The target is a PspA/IM30 family protein from Parabacteroides distasonis: MKKILSILRGKKQTERLSELRSQEIMRALDSALNNVEEQKVLADIRYHEEINNLGDDGVNYKSKINQLIEYKETIINADNTIQAINEIKKDLDSEVEDINP

The starting binder is a nanobody: QVQLVETGGGLVQAGGSLRLSCAASGNISGIIIMGWFRQAPGKQRELVAAILSSGSEYYADSVKGRFTISRDNTKGSVYLQMNSLKPEDTAVYYCAAYRSSRGSGNKSYWGRGTQVTVSS

Residues are numbered sequentially along each chain, not by an antibody scheme. The site is helical, with a hydrophobic patch (V41, L42, I45) flanked by E37, E38 and K40 on one side and R46 and E49 on the other. Binder residues I32, I33, F37 and Y98 cover the patch, while serines in CDR2 and CDR3 hydrogen-bond to the target's E38 and E37, respectively.

Every structure and binding outcome described here is computed rather than measured. Each variant is built on and compared with the best design so far, called the parent, and all changes are to the binder.

## Variant 1: G103->P

G103 lies in CDR3 and has no consistent contact with the target. Proline here is predicted to diminish binding sharply, and the variant cannot be placed reliably on the target. No lost contact explains this, though proline may restrict a backbone that, in this loop sequence, needs freedom.

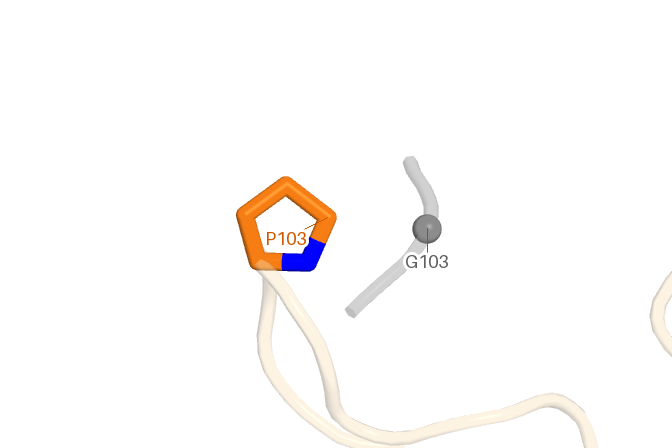
G103->P overlaid on the parent's pose, with the old residue gray and the new orange; target residues, blue in other close-ups, are too distant to appear. These views use one predicted model apiece and draw its polar contacts as dashes; the description keeps to bonds found in a majority of the models.

## Variant 2: I33->L, L52->F, R102->G

I33 in CDR1 touches target V41 and L42, L52 in CDR2 lies against target E38, and R102 in CDR3 meets target L33. The combination is predicted to be deleterious. No dependable binding arrangement emerges, and the cost cannot be assigned to any one change.

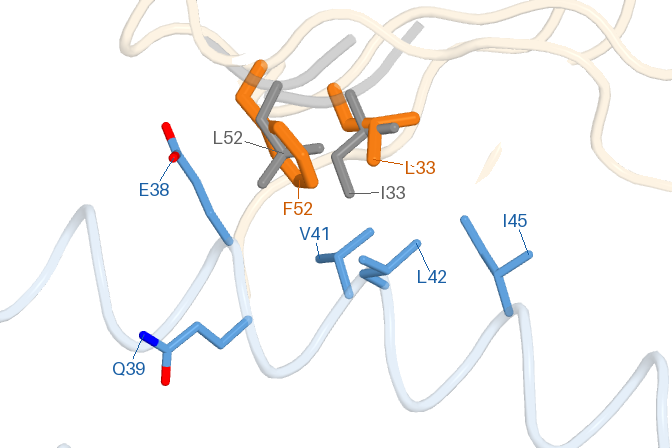
I33->L and L52->F, with target E38, Q39, V41, L42 and I45.

## Variant 3: L52->R

This change puts a positive charge where L52 rests against target E38. Predicted binding is greatly diminished, with no well-defined complex. A nearby acid does not guarantee a salt bridge: arginine may be too long or too polar for the space leucine fills.

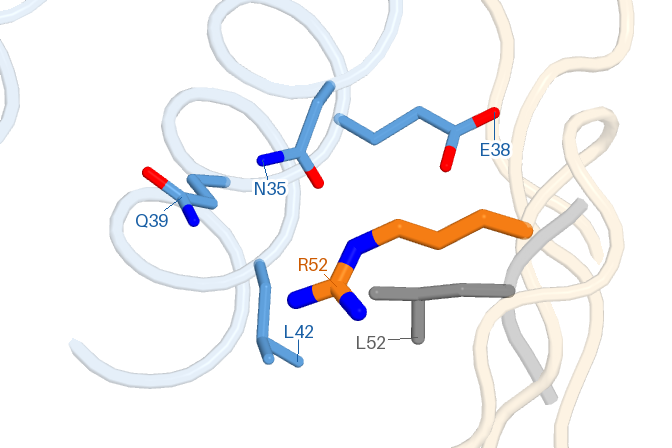
L52->R, with target N35, E38, Q39 and L42.

## Variant 4: S100->R

S100 in CDR3 sits against target E37. Arginine is predicted to be deleterious in this parent. The charges are complementary, but the binder's placement becomes uncertain, so there are no contacts to explain the loss.

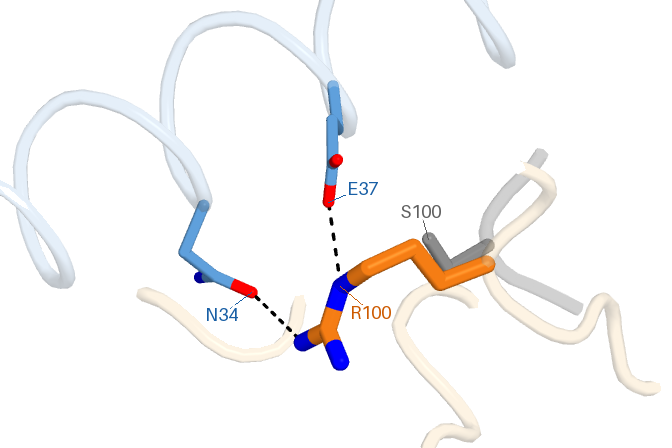
S100->R, with target N34 and E37.

## Variant 5: L52->R, Y98->M, S101->E

L52 contacts target E38. In CDR3, Y98 covers target V41 and I45, and S101 hydrogen-bonds to target E37. Together the changes are predicted to be strongly deleterious, leaving no credible pose. L52->R is already costly alone, and a glutamate beside E37 may add repulsion.

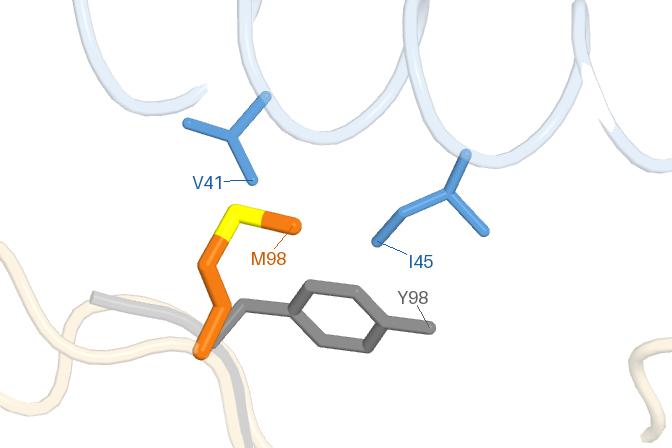
Y98->M overlaid on the parent's pose, with target V41 and I45.

## Variant 6: S54->Q, S100->R, S101->G

S54 in CDR2 hydrogen-bonds to target E38 through both backbone and side chain, while S100 and S101 engage target E37. This set is predicted to diminish binding greatly. The complex is unresolved, plausibly because two hydroxyls that pair with the target's glutamates disappear at once.

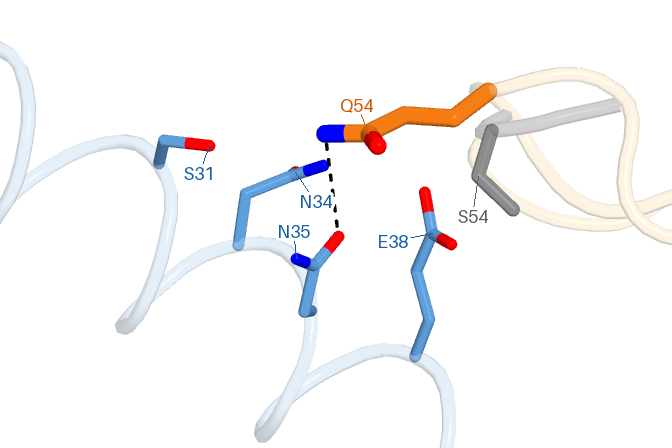
S54->Q, with target S31, N34, N35 and E38.

## Variant 7: I32->K, I33->L, N106->F

In CDR1, I32 touches target E37, E38 and V41, and I33 touches target V41 and L42. N106 in CDR3 has no regular partner. The changes are predicted to boost binding, and all three are carried forward in a new parent.

K32 forms a salt bridge with target E37 and a hydrogen bond with N34. The binder's L33 meets target V41 and I45, and F106 lies against target K40 and V41. Binder Y58 and S104 also gain hydrogen bonds, to target R46 and K40 respectively. Charge pairing at the patch's edge and fuller hydrophobic coverage probably help, although no single change is isolated.

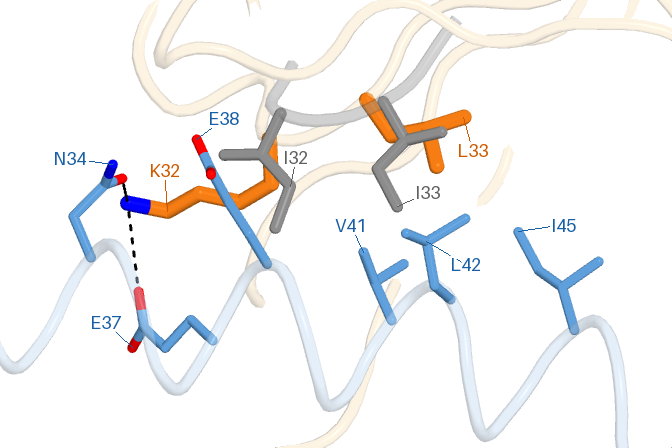
I32->K and I33->L, with target N34, E37, E38, V41, L42 and I45.

## Variant 8: L33->R, L52->P, S54->T

The parent's L33 rests on target V41 and I45, while L52 and S54 engage target E38. The predicted effect is severely deleterious, and no trustworthy pose remains. Arginine would bring charge into the hydrophobic patch, and proline could distort CDR2; either might be enough.

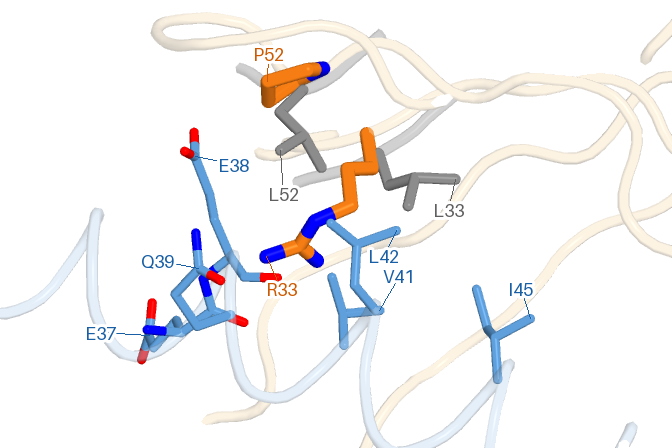
L33->R and L52->P overlaid on the parent's pose, with target E37, E38, Q39, V41, L42 and I45.

## Variant 9: S53->L, S54->A, S104->Q

S53 in CDR2 hydrogen-bonds to target N34 and E38, and S54 also bonds to E38. S104 in CDR3 makes a backbone hydrogen bond with target K40. Binding is predicted to diminish steeply, and the binder finds no clear position. Removing both CDR2 hydroxyls likely leaves the E38 carboxylate short of partners.

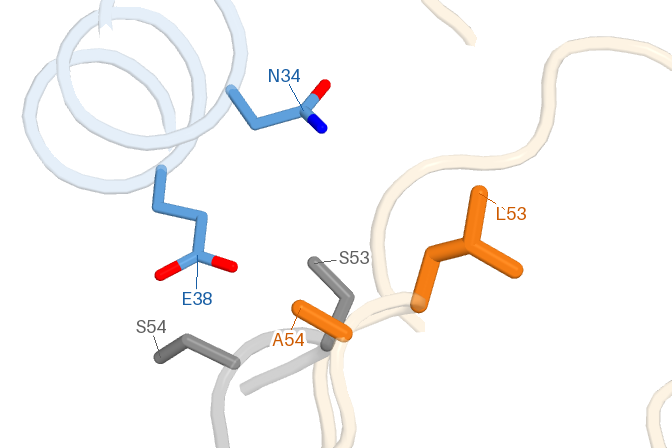
S53->L and S54->A, with target N34 and E38.

## Variant 10: Y58->L, Y98->L, S104->Y

Y58 in CDR2 lies against target L42 and R46 and hydrogen-bonds to the latter. Y98 covers target V41 and I45, and S104 bonds to target K40. The variant is predicted to be highly deleterious and has no reliable docked structure. The leucines may lack the reach and broad surface of the tyrosine rings, though S104->Y could also contribute.

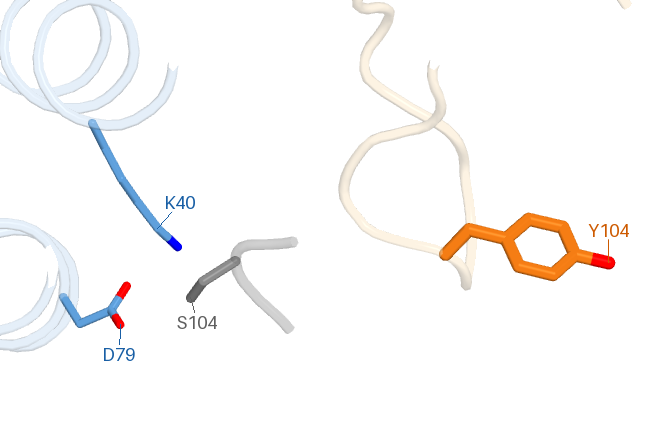
S104->Y overlaid on the parent's pose, with target K40 and D79.

## Variant 11: G105->T

G105 in CDR3 only grazes target K40. Threonine is predicted to be beneficial, and this variant becomes the parent. T105 makes the same marginal contact, so the interface does not explain the gain. One possibility is that a branched residue in place of glycine steadies the loop next to F106.

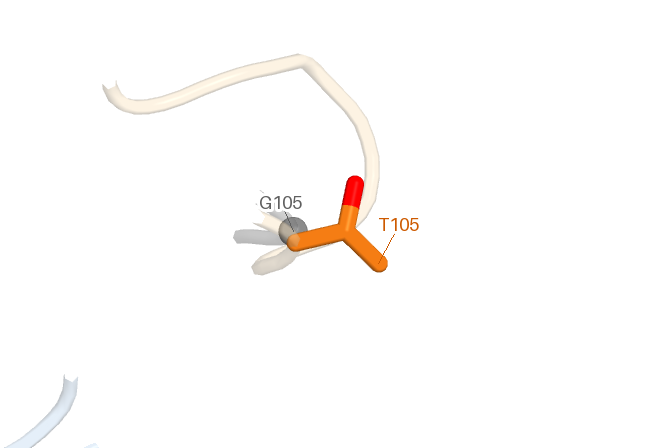
G105->T, with no target residue near enough to be drawn.

## Variant 12: K32->R, L52->K, S53->Y

K32 pairs with target E37 and N34, L52 touches target E38, and S53 hydrogen-bonds to N34 and E38. These changes are predicted to diminish binding drastically, leaving the pose undetermined. Arginine preserves the charge at 32, so the larger CDR2 side chains around E38 are plausible culprits, but the effects cannot be separated.

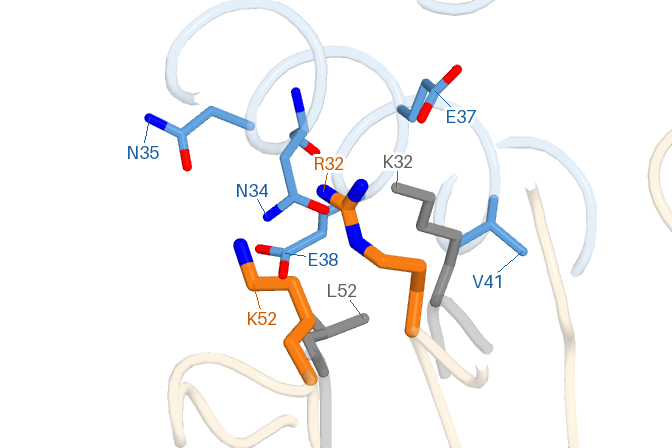
K32->R and L52->K overlaid on the parent's pose, with target N34, N35, E37, E38 and V41.

## Variant 13: L33->F

In this parent, the binder's L33 contacts target V41, L42 and I45. Phenylalanine is predicted to be strongly deleterious, and no convincing complex forms. Hydrophobicity alone appears insufficient here: a rigid ring is probably too bulky for a space that accepts leucine or isoleucine.

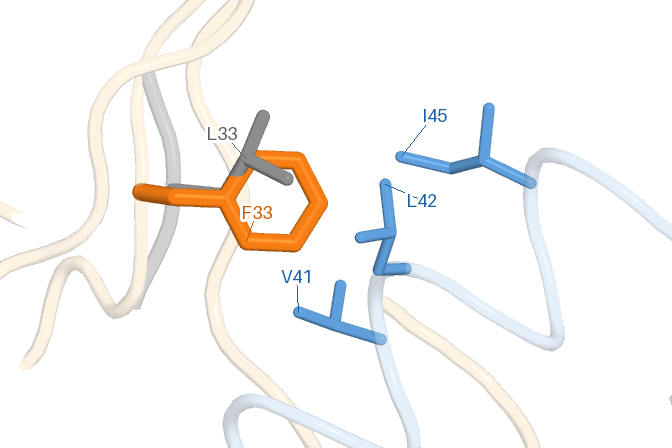
L33->F overlaid on the parent's pose, with target V41, L42 and I45.

## Variant 14: L52->F, Y98->L, S100->A

L52 lies against target E38, Y98 covers target V41 and I45, and S100 now only brushes target E37. The set is predicted to diminish binding. The binder adopts a different pose, with F52 against target L29, T81, A84, I85 and I88, L98 against target I25, and A100 without a stable partner. These new contacts may reflect a poorer fit at the original site.

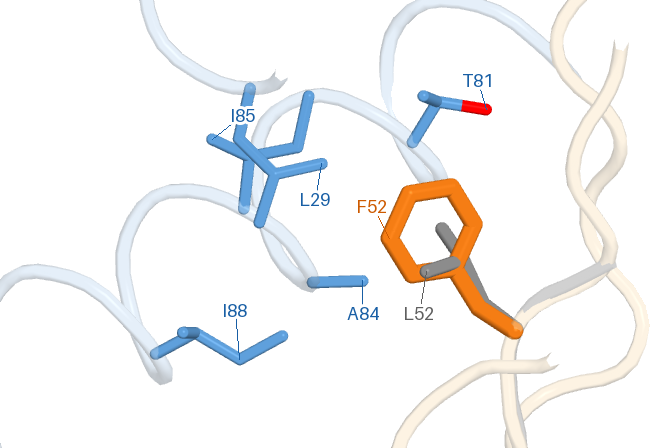
L52->F with the parent overlaid on the new pose, showing target L29, T81, A84, I85 and I88.

## Variant 15: S100->R

Arginine again replaces S100, which in this parent makes only slight contact with target E37. The change is predicted to be neutral and is not kept. R100 forms a salt bridge with E37, and binder E46 no longer sits close to the like-charged target E49. The cost of ordering and desolvating arginine may offset these gains. The contrast with variant 4 suggests that its effect depends on the surrounding sequence.

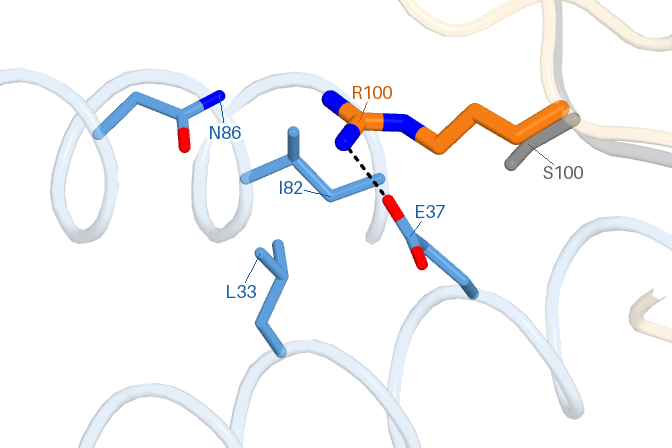
S100->R, with target L33, E37, I82 and N86.

## Variant 16: Y58->E, S104->Y, F106->M

Y58 contacts target L42 and R46, S104 bonds to target K40, and F106 covers K40 and V41. Changing all three is predicted to be deleterious.

E58 still touches target L42 and forms a salt bridge with R46, while M106 reaches target K40, V41 and D44. Binder L52 gains contact with target L42, and binder E46 is no longer near target E49. However, Y104 loses the backbone bond to K40. That loss, or the removal of aromatic rings at 58 and 106, may outweigh the new contacts.

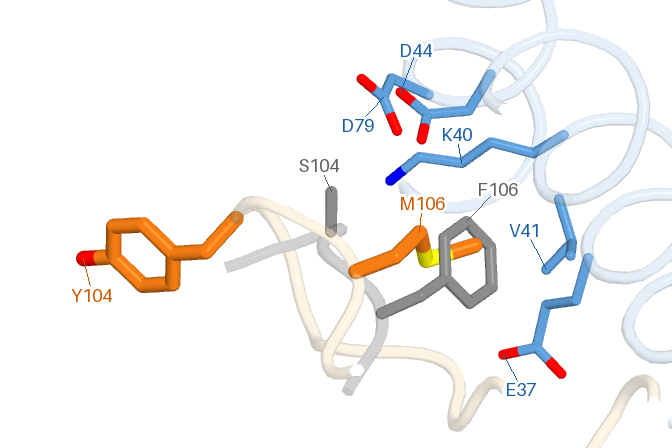
F106->M and S104->Y, with target E37, K40, V41, D44 and D79.

## Variant 17: K32->R, L33->V, S104->R

K32 engages target N34 and E37, binder L33 sits on the hydrophobic patch, and S104 bonds to target K40. Predicted binding is much diminished, with no settled placement. Valine may be too short to span the patch, R104 may be repelled by K40, and R32 may not reproduce lysine's geometry.

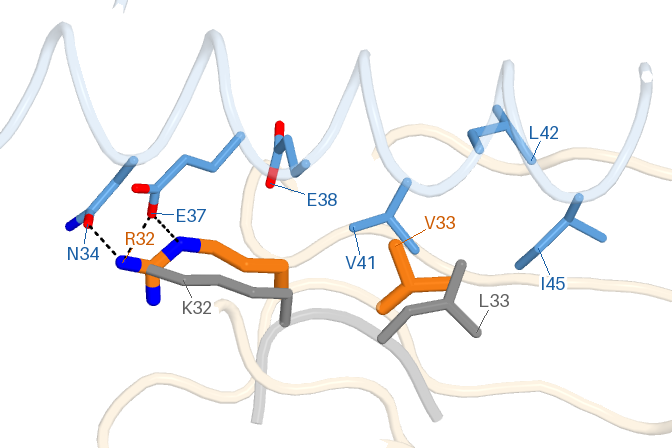
K32->R and L33->V, with target N34, E37, E38, V41, L42 and I45.

## Variant 18: S100->R, G103->P, S104->G

All three positions are in CDR3. S100 skims target E37, G103 has no lasting contact, and S104 makes its backbone bond with target K40. The combination is predicted to be beneficial and is kept.

R100 forms a salt bridge with target E37, and P103 lightly touches target L33, E37, I82 and N86. G104 makes backbone hydrogen bonds with both E37 and K40, and binder F106 gains contact with E37. Alone, S100->R is predicted to be neutral in this parent, and G103->P strongly deleterious in the starting design. Glycine at 104 may restore flexibility that proline removes, though the changes adopted earlier could also matter.

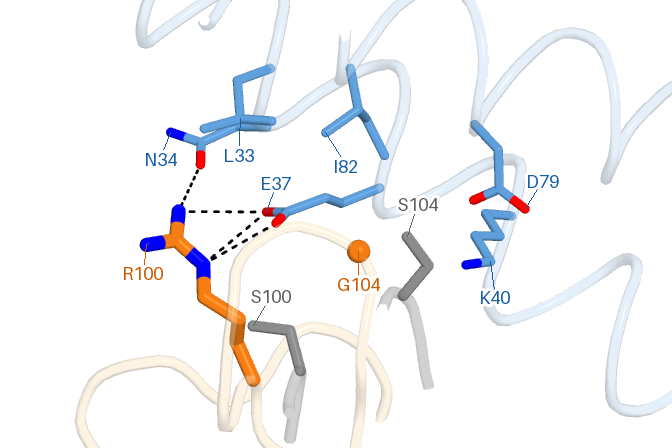
S104->G and S100->R, with target L33, N34, E37, K40, D79 and I82.

## What the target asks of a binder

The best design overall is variant 18: QVQLVETGGGLVQAGGSLRLSCAASGNISGIKLMGWFRQAPGKQRELVAAILSSGSEYYADSVKGRFTISRDNTKGSVYLQMNSLKPEDTAVYYCAAYRRSRPGTFKSYWGRGTQVTVSS

It carries I32->K, I33->L, S100->R, G103->P, S104->G, G105->T and N106->F. It is predicted to bind far better than the starting design, with moderate confidence in the modelled interface.

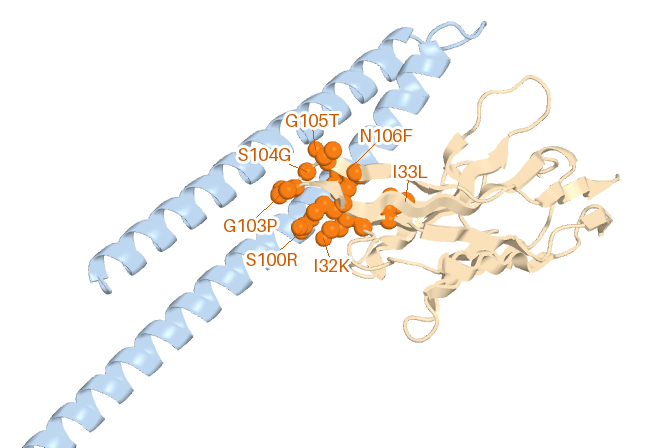
The final complex, with the target pale blue, the binder pale orange and side chains that differ from the start as orange spheres.

The predictions favor a closely fitted hydrophobic surface over target V41, L42 and I45. The binder supplies leucine at 33 and aromatic rings at 37, 58, 98 and 106, supported by framework L47. Around this core they favor polar partners: binder K32 and R100 for target E37, and the small hydroxyls of S53 and S54 for target E38, with leucine beside them at 52. In CDR3 they favor threonine at 105, and proline at 103 in company with R100 and a glycine at 104, whose backbone bonds to target E37 and K40.

The clearest things to avoid are phenylalanine at binder position 33 and arginine at 52. Combined changes also argue, less directly, against replacing the CDR2 serines or the interface aromatics. An added salt bridge does not by itself ensure better predicted binding, and loop changes are best judged together with their neighbors.